# Nanobody substitutions against ADP-ribosyl-(dinitrogen reductase) hydrolase

Target, ADP-ribosyl-(dinitrogen reductase) hydrolase from Gammaproteobacteria: MLEITDKIREKLKNKHNVSENMVREAFANRQGCFLKDQREKHGTIPPTHWFVSETDNGIKLKVCFIHLDGVFYIKTAYRANLSEQRIYEKYGS

Starting nanobody, numbered sequentially along its chain: DVQLQASGGGSVQAGGSLRLSCVASQNIRIFFFTGWYRQVPGSQRERVALIFGDFIRYAGSVEGRFTISRDNAKNSIYLQMNNLKPEDSAVYYCRAALSGVYWGQGTQVTVSS

Folding the sequences together gives this model.
Amino acid sequence: MLEITDKIREKLKNKHNVSENMVREAFANRQGCFLKDQREKHGTIPPTHWFVSETDNGIKLKVCFIHLDGVFYIKTAYRANLSEQRIYEKYGS
Amino acid sequence: DVQLQASGGGSVQAGGSLRLSCVASQNIRIFFFTGWYRQVPGSQRERVALIFGDFIRYAGSVEGRFTISRDNAKNSIYLQMNNLKPEDSAVYYCRAALSGVYWGQGTQVTVSS
């Protein structure tokens, strides 16, 4: 189950100009693995994971989420910068 | 790790039907992303159908003709292919994913005029 709360949906739209459908497309188009967020200050329980994928029209999207008991809770999503794309190509493929 | 066994391919005349099956060696329920891809020699593997959560996505070229389904009790993913066309001829692969990605061996589908 993919869960996007109203609060997160508003953040994605207002701050990042990312629709819920773009997030679904990014999950559907994912070619690589999920990567664990290894920054110590942001070590959550359960841990946050991320990936970079493309929307159907080619926008490179970084998606951050928590996975717990079969549910993917979306934390944020935004257009990936070049550094994030290169990291994902190196470690996520 | 996980092994996926695809079956149900074969030869059929245009307009015909086939049903592909994919059985997982582990509980398929743990794989949130499951689907079917196909590949023609010399081309990249393309997505045909995908189930994730409550969502199903089809390639535009097969929408309305193909139906993906999933049976967690049987650890299986299915692709019902109706009104087959010669351009549907390909090796079909099932895929199951969560963090990692697992592929089945291909099953050949050949559609003749």

All structures and binding outcomes described here came from computational prediction, not from measurement.

## Round 1: p.Leu98Met

The substitution p.Leu98Met, in the nanobody's CDR3, had a neutral predicted effect. The starting design had no reliable placement on the target, and exchanging branched leucine for a more flexible hydrophobic side chain did not supply one. The starting sequence remained the working design.

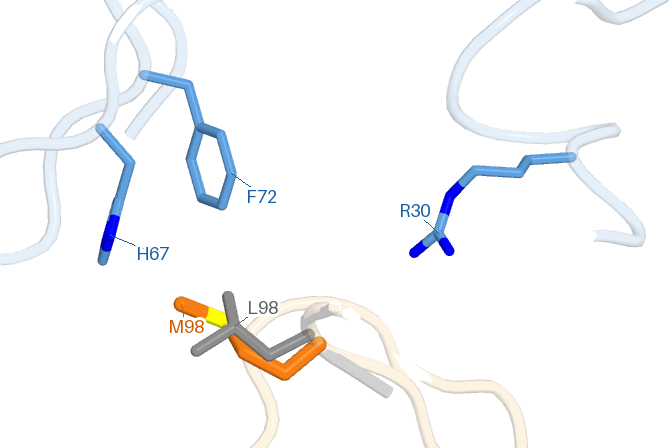
The site of p.Leu98Met, with the old side chain in gray, the new one in orange, and target residues Arg30, His67 and Phe72 in blue. These views use one predicted model apiece and draw its polar contacts as dashes; the text counts only contacts that most of the models share.

## Round 2: p.Gly100Tyr

Predicted affinity was essentially unchanged by p.Gly100Tyr, also in CDR3. Tyrosine added a large ring where there had been no side chain, but the binding mode stayed uncertain, so no contacts could be assigned. It was not kept.

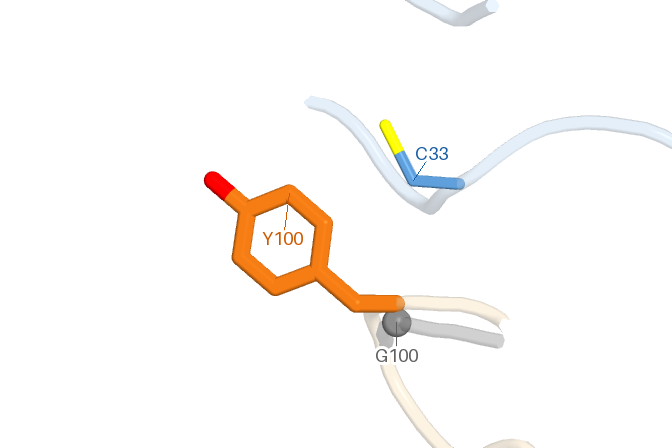
The p.Gly100Tyr substitution, shown with target Cys33.

## Round 3: p.Gly100Arg

At the same position, p.Gly100Arg was expected to enhance affinity. The nanobody now took up a defined position, with Arg100 resting against Cys33 in a target loop. Arginine's long aliphatic stem can pack while its charged tip stays in water, which may have suited this spot better than a rigid ring, although one contact hardly explained the whole change. This variant became the working design.

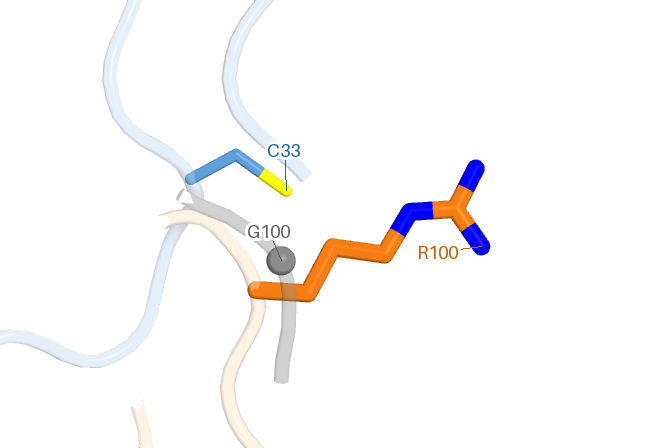
The p.Gly100Arg substitution, shown with target Cys33.

## Round 4: p.Ala97Trp

For p.Ala97Trp, the predicted effect was strongly negative. Ala97, in CDR3, had only grazed target Arg30, and with tryptophan there the complex could no longer be modelled reliably. A residue with little contact does not necessarily have space around it, and the bulky indole probably did not fit. Alanine stayed.

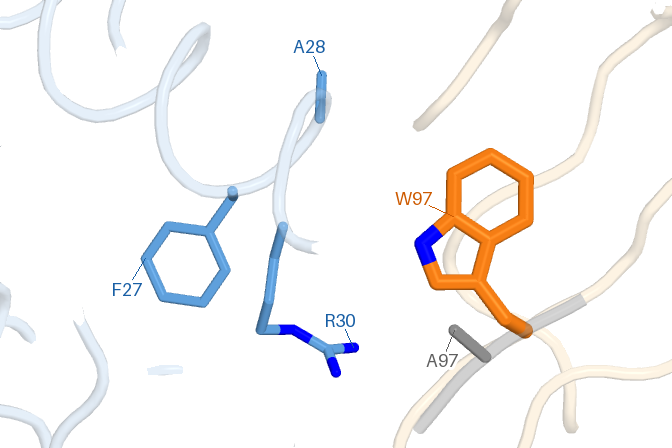
A close view of p.Ala97Trp with target Phe27, Ala28 and Arg30.

## Round 5: p.Leu98Ile

The substitution p.Leu98Ile was expected to reduce affinity. In the working design, Leu98 hydrogen-bonded through its backbone to target Arg30 and leaned on target His67, whereas the isoleucine variant had no settled binding mode. Isoleucine is the same size as leucine but branches at the beta carbon, next to the main chain, where it may have disturbed the geometry of that hydrogen bond. Leucine was retained.

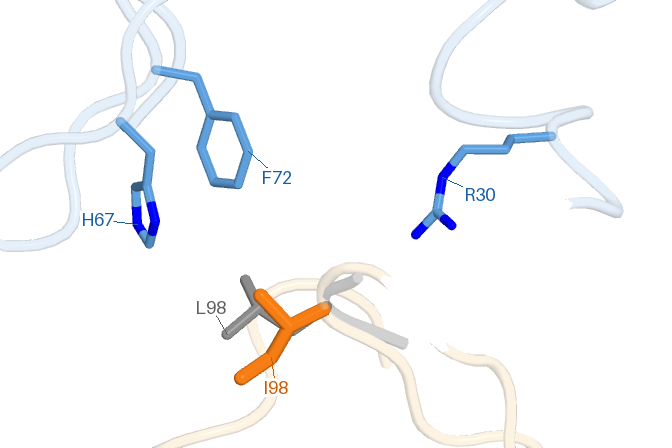
A close view of p.Leu98Ile with target Arg30, His67 and Phe72.

## Round 6: p.Phe55Trp

In CDR2, p.Phe55Trp had a positive predicted effect. Both the old and the new ring lay against Arg24 on a target helix. Tryptophan offers a broader, more electron-rich face to an arginine, a plausible source of the gain. Nearby, target Ala28 changed partners, from the nanobody's Leu50 to its framework residue Arg47. Trp55 joined the working design.

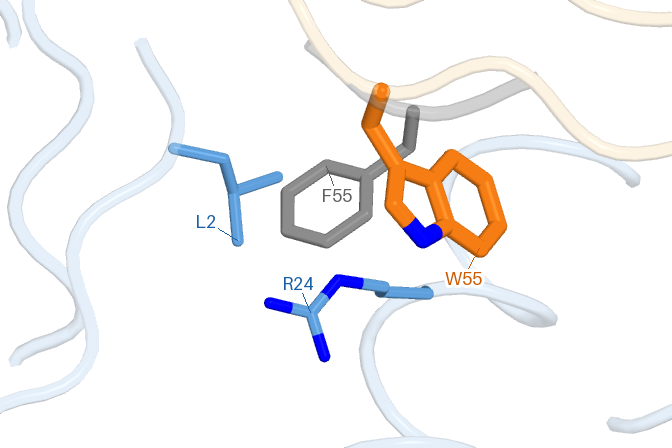
Position 55 in p.Phe55Trp, alongside target Leu2 and Arg24.

## Round 7: p.Phe32His

The predicted effect of p.Phe32His, in CDR1, was negative. Phe32 had touched target Met1 and Phe72, and the smaller, more polar histidine kept only Phe72. The nanobody's Phe52 picked up Met1, and its Arg95 gained a hydrogen bond to the backbone of target Ala28. However, Phe52 lost target Phe27 and Ala28, and the nanobody's Phe33 lost target Phe34. The lost hydrophobic packing seemed to outweigh the gains, and the substitution was not kept.

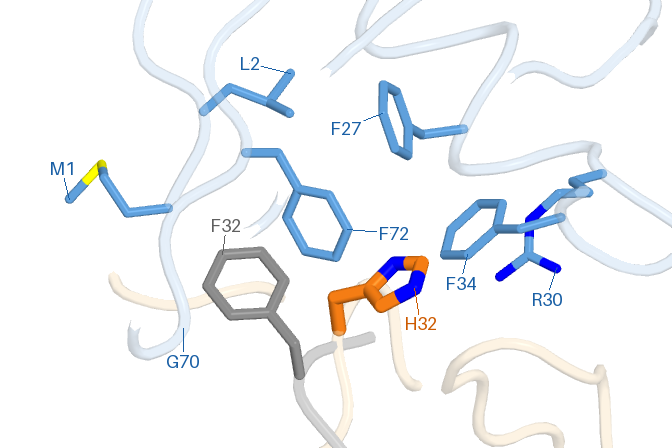
The surroundings of p.Phe32His, including target Met1, Phe27, Phe34 and Phe72.

## Round 8: p.Leu98Val

A large reduction in affinity was expected from p.Leu98Val. Leu98 still made its backbone hydrogen bond to target Arg30, and its side chain now met target Phe72. With valine, no dependable complex was predicted. Both beta-branched residues had therefore fared worse than leucine, which strengthened the inference that branching near this stretch of backbone was unfavorable. The working design was unchanged.

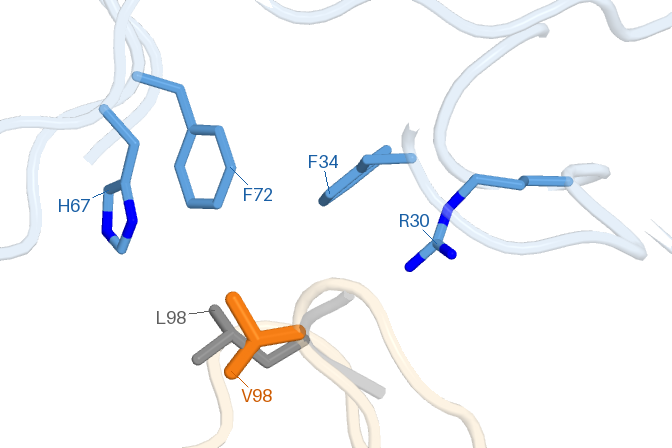
The p.Leu98Val substitution among target Arg30, Phe34, His67 and Phe72.

## Round 9: p.Phe33Tyr

With p.Phe33Tyr, the predicted effect was sharply negative. This CDR1 phenylalanine had nestled among three target rings, Phe27, Phe34 and Phe72, and the tyrosine variant lost its defined placement. The added hydroxyl probably found neither room nor a hydrogen-bonding partner in such nonpolar surroundings. Tyrosine was discarded.

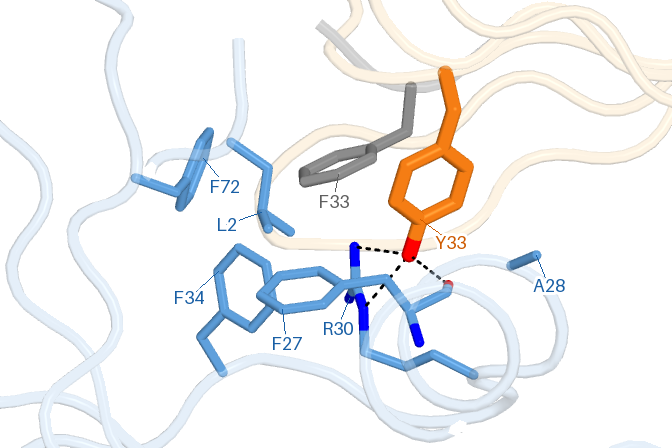
The site of p.Phe33Tyr, with target residues including Phe27, Phe34 and Phe72.

## Round 10: p.Trp55Tyr

The substitution p.Trp55Tyr was expected to leave affinity about the same. Tyrosine covered target Arg24 as tryptophan had, and the nanobody's Val101 gained a contact with target Gln31. Either electron-rich ring appeared to be an adequate partner for the arginine. The working design kept Trp55.

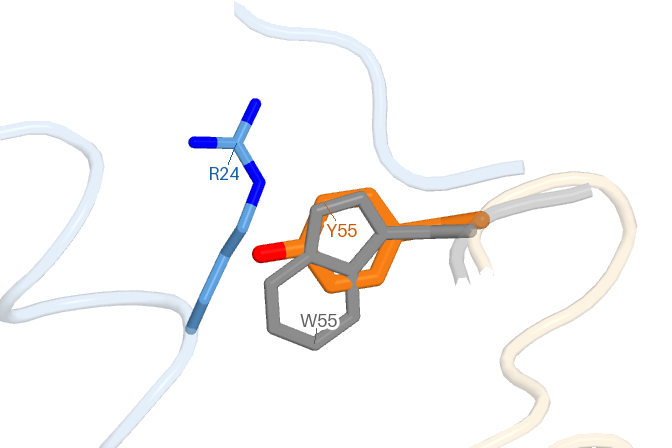
Position 55 in p.Trp55Tyr, alongside target Arg24.

## Round 11: p.Phe52Tyr + p.Ser99Lys + p.Arg100Leu

Together, p.Phe52Tyr + p.Ser99Lys + p.Arg100Leu were expected to reduce affinity greatly. Phe52, in CDR2, had packed against target Phe27 and Ala28. Ser99 had hydrogen-bonded through its backbone to target Arg30 and to the backbone of target Phe34, against which it also packed, while Arg100 only brushed target Cys33. The variant could not be placed with any certainty. A hydroxyl beside a nonpolar patch, or a lysine near the positive Arg30, might have been responsible, but the three substitutions could not be separated. None was carried forward.

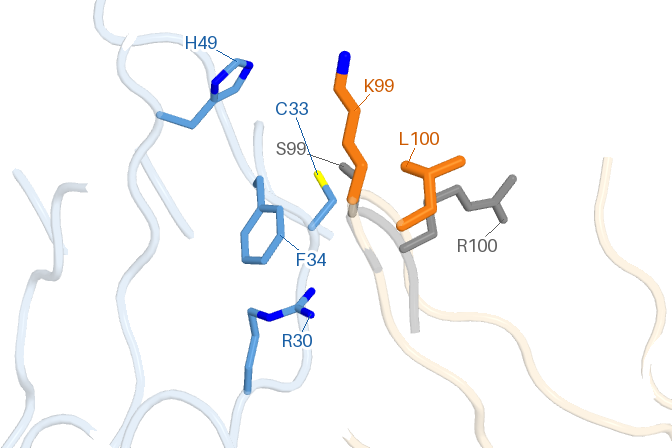
The p.Ser99Lys and p.Arg100Leu substitutions, with target Arg30, Cys33, Phe34 and His49.

## Round 12: p.Arg95Asn

In CDR3, p.Arg95Asn had a negative predicted effect. Arg95 had donated a hydrogen bond to the backbone of target Arg30, although this brought two positive charges close together. Asparagine removed the like charge but made no lasting contact with the target, presumably because it was too short. Reaching the backbone seemed to be worth the repulsion, and Arg95 stayed.

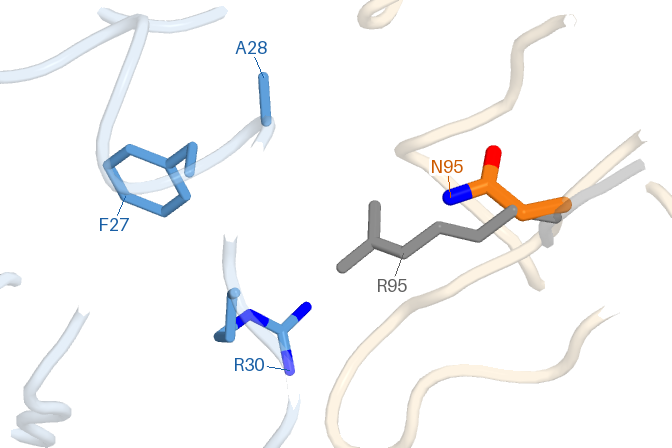
A close view of p.Arg95Asn with target Phe27, Ala28 and Arg30.

## Round 13: p.Phe32His + p.Phe33Val + p.Ser99Asn

The combination p.Phe32His + p.Phe33Val + p.Ser99Asn was expected to enhance affinity. His32 kept target Phe72 and gave up Met1. Val33 touched target Ala28 in place of the three rings that phenylalanine had contacted. Asn99 preserved serine's backbone hydrogen bonds to target Arg30 and Phe34, though not its packing against Phe34.

The rest of the interface shifted too. Target Ala28 exchanged the nanobody's Arg47 and Phe52 for Leu50, and Trp55 extended its contact to target Glu25. Arg95 gained a hydrogen bond to the backbone of target Ala28, and its charge no longer sat close to that of Arg30. Smaller CDR1 side chains may have let the nanobody settle differently on the helix, but no single substitution could be credited. Histidine at 32 had been unfavorable alone, so either its effect depended on its neighbors or the other substitutions outweighed it. All three entered the working design.

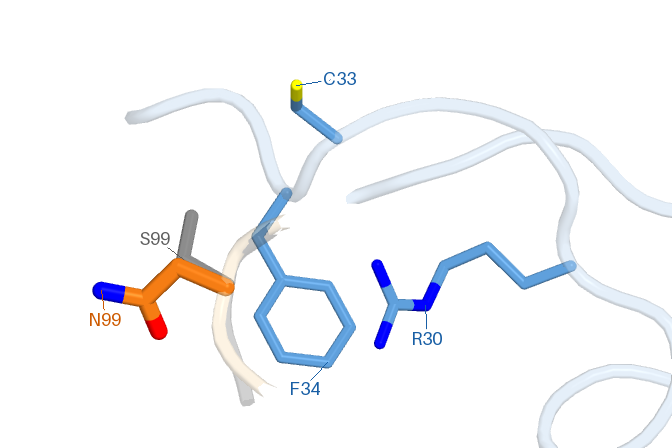
The p.Ser99Asn substitution, with target Arg30, Cys33 and Phe34.

## Round 14: p.Trp55Pro

For p.Trp55Pro, the predicted effect was heavily negative. Trp55 had lain across target Arg24 and Glu25, and with proline the model found no convincing arrangement. Proline lacks the aromatic face shared by the other residues tried here and also constrains the backbone, so it may have both removed the packing and distorted CDR2. Tryptophan was retained.

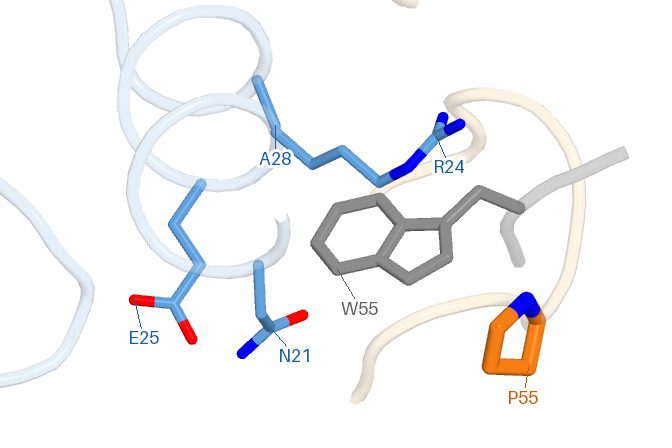
The site of p.Trp55Pro, with target Asn21, Arg24, Glu25 and Ala28.

## Round 15: p.Val101Tyr

Affinity was expected to fall steeply with p.Val101Tyr. Val101, in CDR3, had fitted against target Arg30 and Gln31, while the tyrosine variant had no well-defined binding mode. The much longer side chain probably crowded the target loop to which the neighboring CDR3 residues were hydrogen-bonded. Valine stayed.

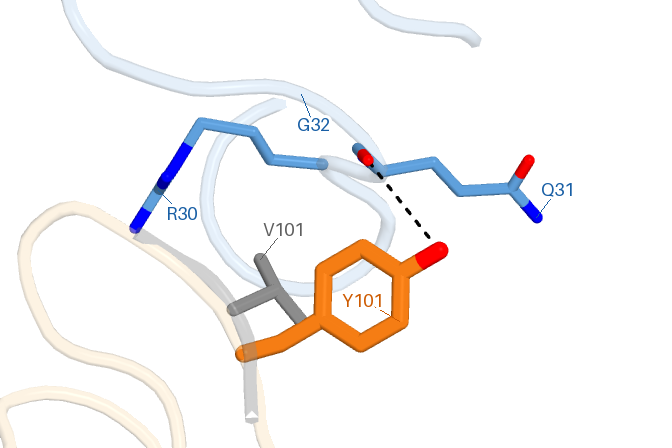
A close view of p.Val101Tyr with target Arg30, Gln31 and Gly32.

## Round 16: p.Leu98Phe

The predicted effect of p.Leu98Phe was neutral. By this stage, Leu98 engaged the target only through its backbone hydrogen bond to Arg30. Phenylalanine, which is not beta-branched, kept that bond and added no packing, while the nanobody's Arg100 lost touch with target Cys33. Extra hydrophobic bulk apparently offered nothing here, and it was not adopted.

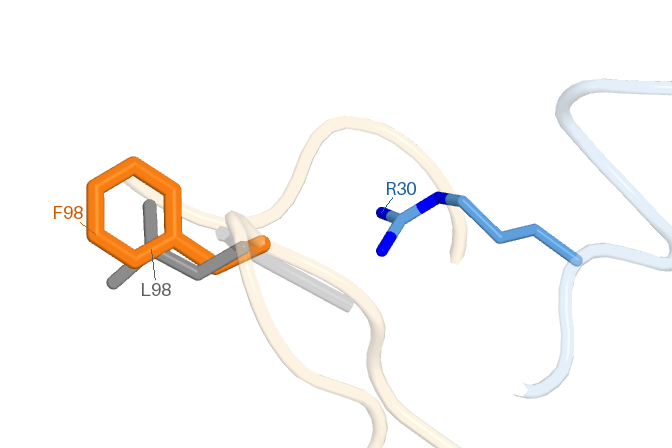
Position 98 in p.Leu98Phe, alongside target Arg30.

## Round 17: p.Leu98Ser

The substitution p.Leu98Ser was expected to enhance affinity. The backbone hydrogen bond to target Arg30 persisted, the nanobody's Phe52 gained a contact with target Arg24, and Arg100 again lost target Cys33. These contacts did not fully explain the gain. Serine may have helped by replacing an unused hydrophobic group with a small polar one, without introducing a beta branch. It was carried forward.

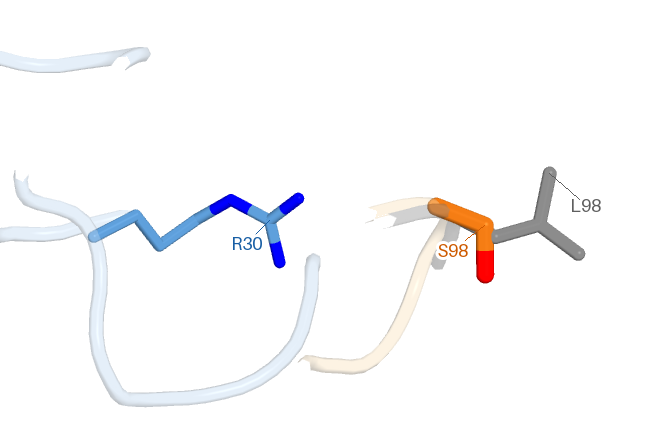
Position 98 in p.Leu98Ser, alongside target Arg30.

## The final design

The working design after round 17 was the best overall, with a confidently modelled interface and far better predicted binding than the start. It carried p.Phe32His + p.Phe33Val + p.Phe55Trp + p.Leu98Ser + p.Ser99Asn + p.Gly100Arg.

Final sequence: DVQLQASGGGSVQAGGSLRLSCVASQNIRIFHVTGWYRQVPGSQRERVALIFGDWIRYAGSVEGRFTISRDNAKNSIYLQMNNLKPEDSAVYYCRAASNRVYWGQGTQVTVSS

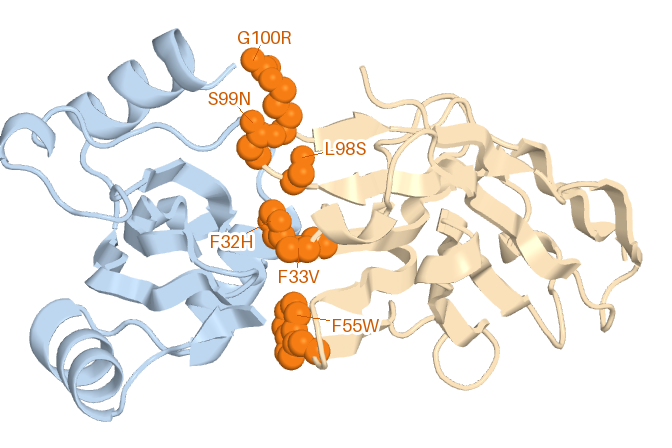
The whole final complex, with the target in pale blue, the nanobody in pale orange, and the side chains that differ from the start as orange spheres.

## What the predictions favored

The interface centered on the target's helix around Arg24 to Asn29 and the following loop, Arg30 to Phe34. Along that loop, the predictions favored hydrogen bonds involving the main chain. The nanobody's Ser98 and Asn99 used their backbones to hold target Arg30, and Asn99 also paired with the backbone of target Phe34. A long donor at nanobody position 95 reached the backbone of target Ala28 and Arg30, and compact Val101 fitted against target Arg30 and Gln31. Arg100 had helped early on but made no steady contact in the final model.

On the helix, the predictions favored aromatic and aliphatic packing. Tryptophan or tyrosine at nanobody position 55 suited target Arg24, Phe52 met target Leu2, Arg24 and Phe27, and Val33 and Leu50 covered target Ala28. The nanobody's His32, favored only together with Val33 and Asn99, hydrogen-bonded to target Arg30 and packed against target Phe34 and Phe72. Framework Arg47, which was never varied, added a hydrogen bond to target Asn29 and a salt bridge to target Asp56.

In the nanobody, the predictions argued against large rings at 97 and 101, beta-branched residues at 98, tyrosine at 33, proline at 55, and shortening Arg95 to asparagine.